# A minibinder against the damage-inducible protein DinB

A tryptophan sits in a loop of the target, the damage-inducible protein DinB from Planctomycetota, at a site that also includes helix-borne histidines and several arginines. The binder is a 75-residue miniprotein with three helices. All structures and binding changes described here are computational predictions, not observations.

Target sequence: MNPADPVWVQLAHDRWASRNVFAACAGVGEAVLHRRFEMGLGSLHDTAVHIVGALRLWTDVLAMRPGRPWIDGAPRRTPGELMEILGEAAGDLSAHAWDGPMDQWLERERLGTVHRYTRAVVIAHVTTHGMHHRAQMLNMLRHAGVSPLPHSSVVEWGRAGCPG

Starting binder sequence: SESDIKFTEEEKERIMKKAEKEIAMLEKLYKKDPGNEEVKSILEYLQELRDRLDKEPNDDNAHKLKKFLQSILDV

A model of the two together, with the target as the first chain:
């Protein structure tokens, strides 16, 4: 726990917020979990998998290791399985976020082009990417009649003492 | 809800055409680097979704392919 470190704050909040939103999916039933929406990846399930896929991809970049296979909505996962892969990916991200200094340049080959970003930029990207897709999932949950919505605010988390 | 998302035949054709373009690009990348597990897995799933829509051109298959194509750009 290092609440004075902005990197720790970003990663710890991202993990907590994603767990809350994924946990809300456990109560909605199979039909709602796969209901089609015109946002995110088209469903709660597929958007959740995409959040985890990005965590995995960017962790491989932070760890300077070969990219793992991309994960997608097949096979369909239960809420428990979604929570499990989230926990594994978030733990892996935390384990590699500080493998080098924040101004270290990292490389990723994408579609035949090598892209470069600092470690700080990668961390900021993966956590804001998580926020972007959580907002879409929250909107799906709201449209599905979930009330109250799971908590995801950074300041609410901070006031609660940065819970794990 | 699920039933509110509909695609015309023209929209399904446009989705198929975009999918074929992305598949062709990914096949080229995979040929250059067959050990790239990320490209391999993306290519295989995109081909699966394309094949599903071709066999069963319903709204569910069109929607899933459309959203996956968008996700390739948003990681």
């Amino acid at each position: 726990m290092n609440p004075a470190d902005p990197v720790w704050v970003q990663l710890a909040h991202d993990r907590w917020a994603s767990r809350n939103v994924f946990a809300a999916c456990a109560g909605v039933g199979e039909a709602v979990l796969h209901r089609r929406f015109e946002m995110g990846l088209g469903s709660l399930h597929d958007t959740a998998v995409h959040i985890v896929g990005a965590l995995r991809l960017w962790t491989d970049v932070l760890a300077m290791r070969p990219g793992r296979p991309w994960i997608d909505g097949a096979p369909r996962r239960t809420p428990g399985e979604l929570m499990e892969i989230l926990g594994e990916a978030a733990g892996d991200l935390s384990a590699h976020a500080w493998d080098g200094p924040m101004d270290q340049w990292l490389e990723r080959e994408r579609l035949g082009t090598v892209h470069r970003y600092t470690r700080a930029v990668v961390i900021a990207h993966v956590t804001t990417h998580g926020m972007h897709h959580r907002a879409q999932m929250l909107n799906m949950l709201r449209h599905a009649g979930v009330s109250p919505l799971p908590h995801s605010s950074v300041v609410e988390w901070g006031r609660a003492g940065c819970p794990g | 809800s699920e039933s509110d998302i509909k695609f015309t035949e023209e929209e399904k054709e446009r989705i198929m055409k975009k999918a074929e373009k992305e598949i062709a690009m990914l096949e080229k990348l995979y040929k250059k680097d067959p050990g790239n597990e990320e490209v391999k897995s993306i290519l295989e799933y995109l081909q699966e979704l394309r094949d599903r829509l071709d066999k069963e051109p319903n709204d569910d298959n069109a929607h899933k392919l459309k959203k996956f194509l968008q996700s390739i750009l948003d990681v």

Each variant is compared with the baseline, the best design up to that point. Replacements are always in the binder. The first baseline is the starting design, whose position on the target is unresolved.

## The binder's second and third helices

The complex between the target and the E37L/D60G variant is predicted to be less tight than the baseline complex. Helices 2 and 3 each lose a carboxylate, and glycine may loosen helix 3. Neither design docks reliably, so contacts offer no explanation.

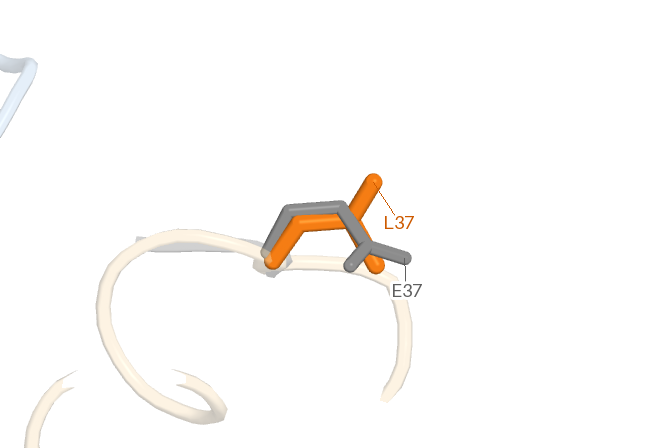
E37L, with the old binder laid onto the new pose and no target residue near enough to draw; close-ups show old side chains in gray, new ones in orange and target residues in blue. Each close-up shows one of several predicted models, with close polar atoms joined by dashes; the discussion ignores those that don't recur across predictions.

Introduced into the baseline, D60F produces a predicted loss in binding. An aromatic ring replaces the small acid on helix 3, but the placement stays uncertain and the cause is unknown.

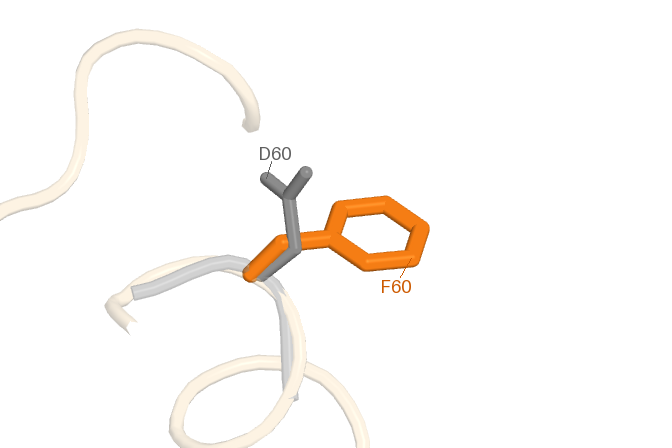
D60F, with the old binder laid onto the new pose and no target residue in range.

Binding after E37T is computed to deteriorate. Threonine is shorter, uncharged and less suited to a helix than glutamate, though no dependable interface exists against which to judge these properties.

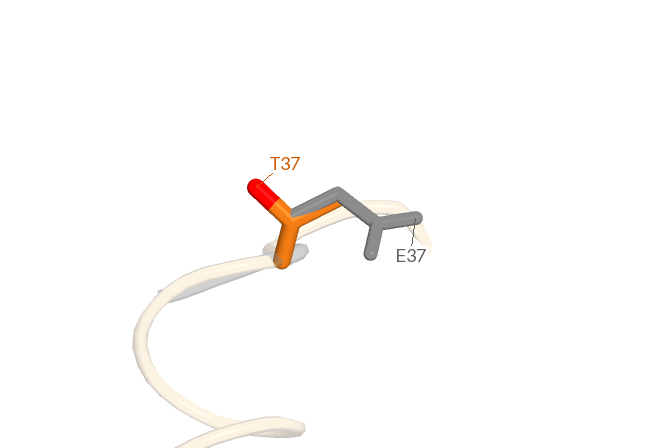
E37T, with the old binder laid onto the new pose and no target residue nearby.

With K67Y and S71I, the binder is expected to grip the target worse. This face of helix 3 becomes more hydrophobic without settling into a defined position, and the starting design remains the baseline.

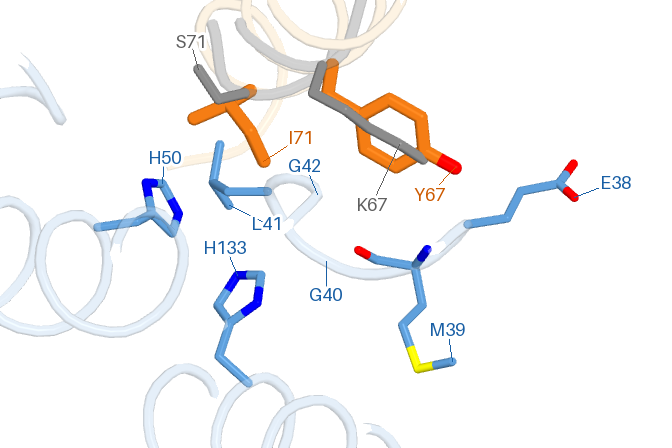
K67Y and S71I, with target residues E38 to G42, H50 and H133.

## The binder's carboxy-terminal tail and neighboring helices

For the L29A/D74Q variant, predicted binding improves greatly. A defined complex emerges: A29 on helix 1 rests against target L111, and the backbone of Q74 in the tail hydrogen-bonds to target H50 and H129. Because those bonds use the main chain, any benefit of glutamine may be indirect, perhaps through removal of a charge. This variant does not separate the replacements, and both enter the baseline.

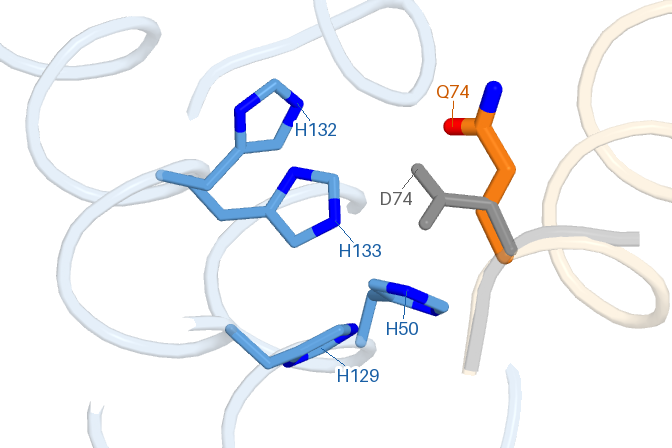
D74Q, with target H50, H129, H132 and H133.

The Y45I variant is modelled to bind more tightly than the baseline. On helix 2, tyrosine lies against target D72 and A74, whereas isoleucine meets W70 and D72. Binder E38 also gains contact with target G67. A compact, branched hydrocarbon plausibly fits the tryptophan's broad ring better. I45 is carried forward.

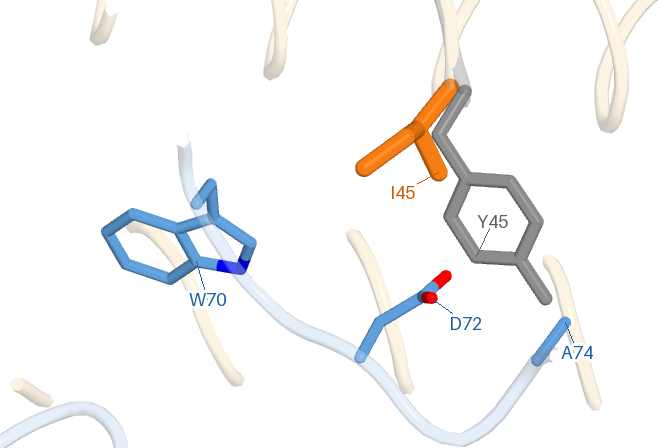
Y45I, with target W70, D72 and A74.

Introduced together, E37L and S41E produce a large predicted loss in binding. In the baseline, both helix 2 residues touch target P69, and S41 hydrogen-bonds to the backbone of target W70. The variant has no reliable docking position. Glutamate may be too long for the serine's close approach, but E37L could also contribute.

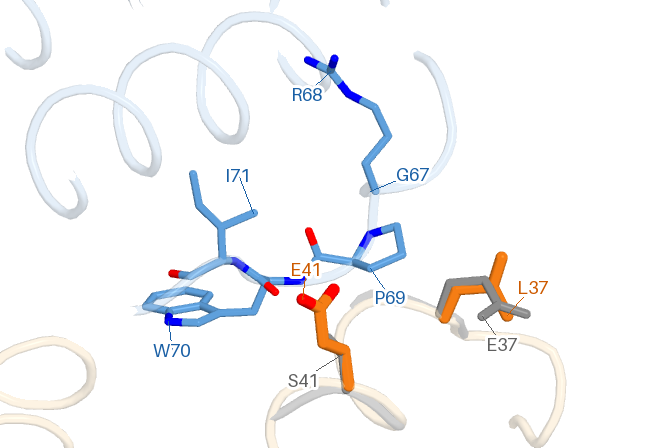
S41E and E37L, with the variant laid onto the earlier pose beside target G67 to I71.

Computed binding after H63Q and I72F deteriorates sharply. On the baseline's helix 3, H63 lies against target R36 and G42 and hydrogen-bonds to the F37 backbone, while I72 contacts target W70. The defined pose again disappears. Losing the histidine ring or crowding the tryptophan with phenylalanine could each be responsible.

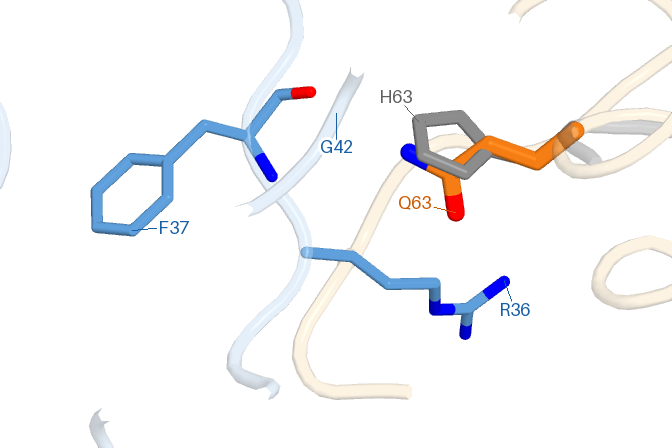
H63Q, with the variant laid onto the earlier pose beside target R36, F37 and G42.

## The binder's first helix and amino-terminal loop

With A29L, the binder is predicted to grip the target about the same. Leucine reaches target G112 as well as L111, and binder E38 gains a hydrogen bond and packing with target W70. However, binder L26 leaves L111, and binder K64 approaches the like charge of target R76. These shifts may cancel, and the baseline keeps alanine. The neutral reversal suggests that D74Q supplied the earlier large gain.

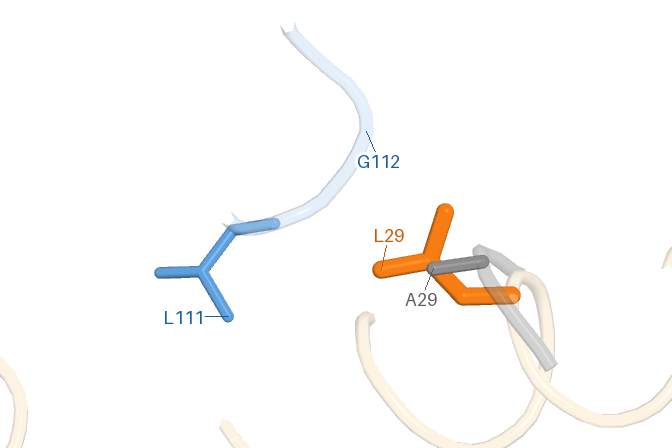
A29L, with target L111 and G112.

For the F7Y/A29L variant, modelled binding improves. L29, L26 and E38 of the binder shift as before, and the backbone of binder I5 now hydrogen-bonds to target R36. Since A29L alone is neutral, the gain points to F7Y, at least alongside leucine. Neither ring at position 7 holds a lasting target contact, so the added hydroxyl may act by positioning the loop. Both replacements join the baseline.

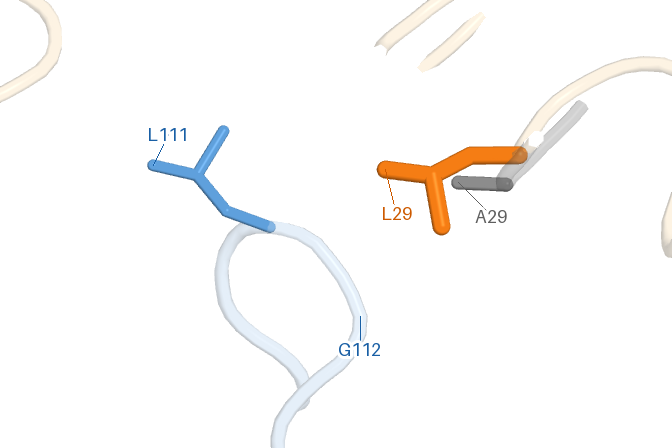
A29L in the F7Y/A29L variant, with target L111 and G112.

The E22R/L29V variant is expected to bind about as tightly as the baseline. E22 only grazes target L111, and R22 has no persistent partner. Valine preserves the contacts with L111 and G112, while binder L26 returns to L111. Binder E38 trades target G67 and W70 for a salt bridge with R110, apparently an even exchange. Neither replacement is kept.

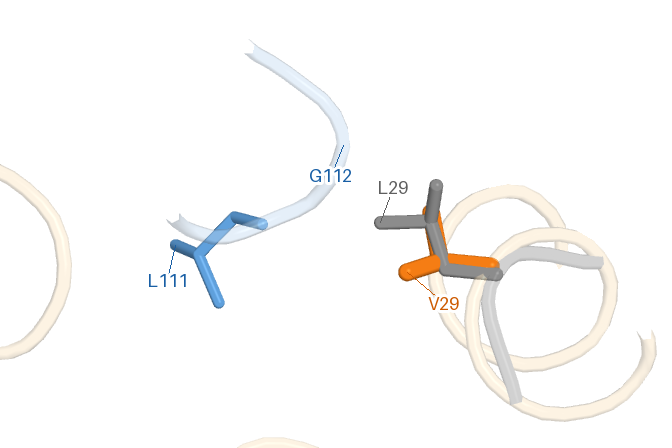
L29V, with target L111 and G112.

Introduced into the baseline, L29A and D60S produce a large computed loss in binding. Position 29 leaves target L111 and G112, serine cannot retain D60's salt bridge to target R36, and binder E38 loses target W70. Alanine was tolerated earlier, which makes the missing charge the likelier cause, although D60S is not tested alone.

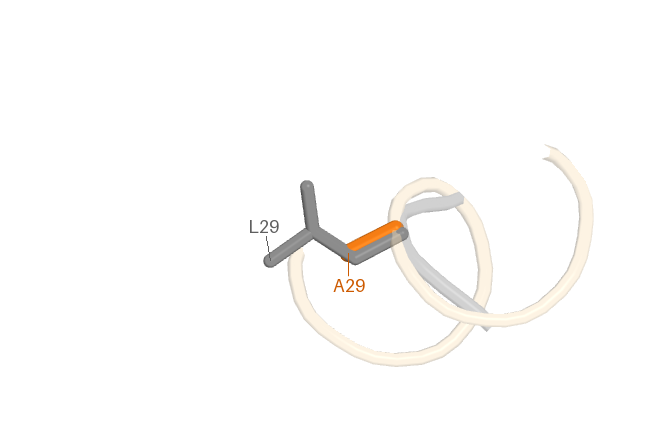
L29A, with the old binder laid onto the new pose and no target residue close enough to show.

Binding after E2D and L29M is predicted to deteriorate severely. The faint contact of E2 with target H143 vanishes, and methionine does not hold L111 or G112. Binder E38 loses its hydrogen bond to target W70, binder I72 leaves that ring, and binder K66 loses its salt bridge to target E38. The contacts do not explain why such conservative replacements have so wide an effect.

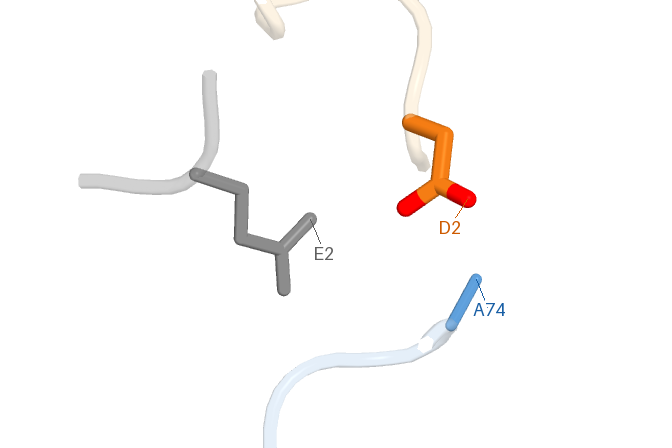
E2D, with the old binder laid onto the new pose and target A74 drawn.

With D4Y and I5V, the modelled grip on the target stays about the same. Position 4 merely brushes target R36 in either form. V5 keeps the backbone hydrogen bond to R36 and the packing along target R36, F37 and E38, so isoleucine's extra carbon seems dispensable. Binder E38 again moves from G67 and W70 to target R110, which also bonds to the backbone of binder I72. The baseline is unchanged.

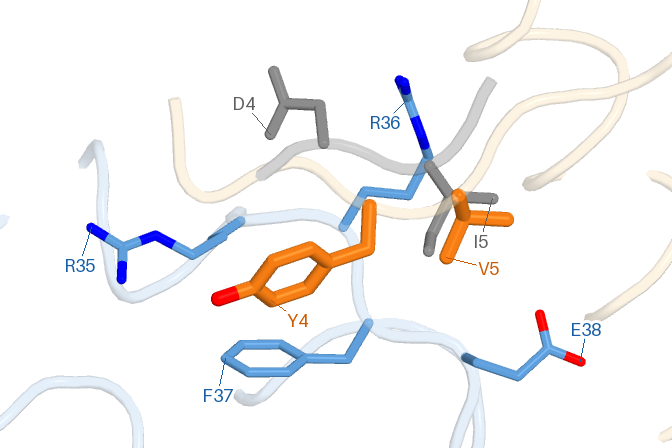
I5V and D4Y, with target R35, R36, F37 and E38.

For the S3T variant, predicted binding persists essentially unchanged. Serine skims target R36, and threonine skims R35 as well, probably too lightly to matter. Serine stays.

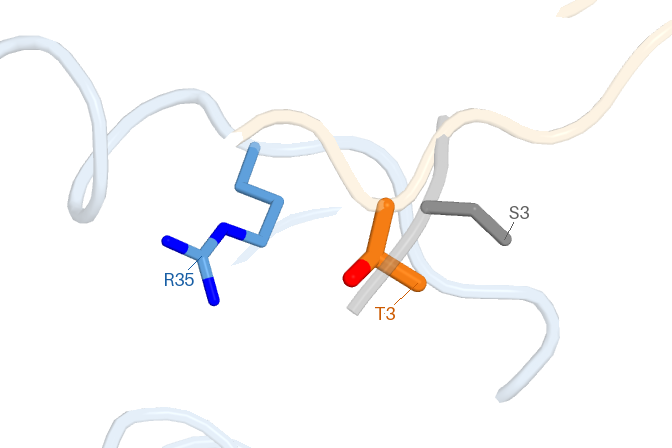
S3T, with target R35.

## Binder positions facing the target's loops

The E37Q/K67L variant is computed to bind less tightly than the baseline. Q37 still touches target P69. L67 retains target L41 but loses G42 and the lysine's hydrogen bonds to the target backbone at E38 and G40. Binder I5 also releases target R36 and F37, and new contacts from binder L26 to L111 and from the L73 backbone to R110 apparently do not compensate. Leucine's inability to donate side-chain hydrogen bonds is a plausible cause, though the replacements are not separated.

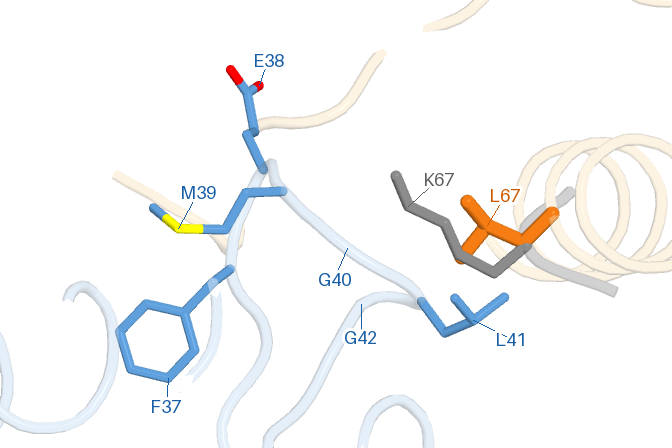
K67L, with target residues F37 to G42.

## The whole interface

The best design is the baseline established by F7Y/A29L. It differs from the start by F7Y, Y45I and D74Q, and its predicted binding is far better, with a confidently modelled interface.

Final binder sequence: SESDIKYTEEEKERIMKKAEKEIAMLEKLYKKDPGNEEVKSILEILQELRDRLDKEPNDDNAHKLKKFLQSILQV

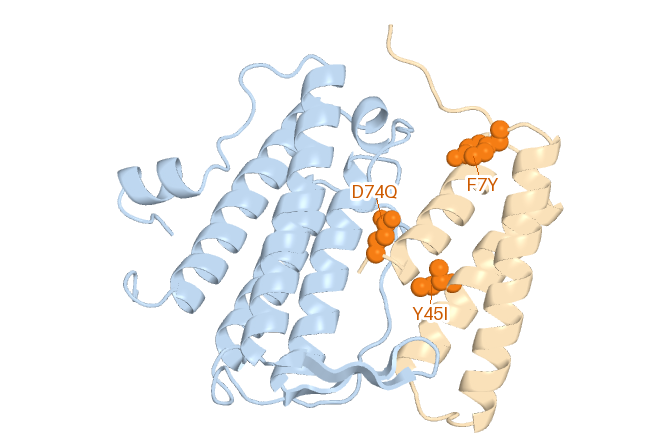
The final complex, with the target in pale blue, the binder in pale orange and side chains that differ from the start as orange spheres.

The predictions favor hydrophobic cover for target W70, supplied by binder I42, I45, F68, I72 and V75, with isoleucine preferred over tyrosine at 45. They favor neutral glutamine at binder position 74, whose backbone meets target H50 and H129, and tyrosine at 7. Binder positions 5 and 29 appear to accept more than one aliphatic side chain.

Polar contacts complete the modelled interface. Binder S41, H63 and K67 hydrogen-bond to the target's loop backbones, while binder E38, D60, K64 and K66 pair with target R108, R36, D46 and E38, respectively. The predictions argue against removing the acids at binder positions 37 and 60, enlarging 41 or 72, replacing H63, making 67 hydrophobic or placing methionine at 29, although most of these cautions rest on paired replacements.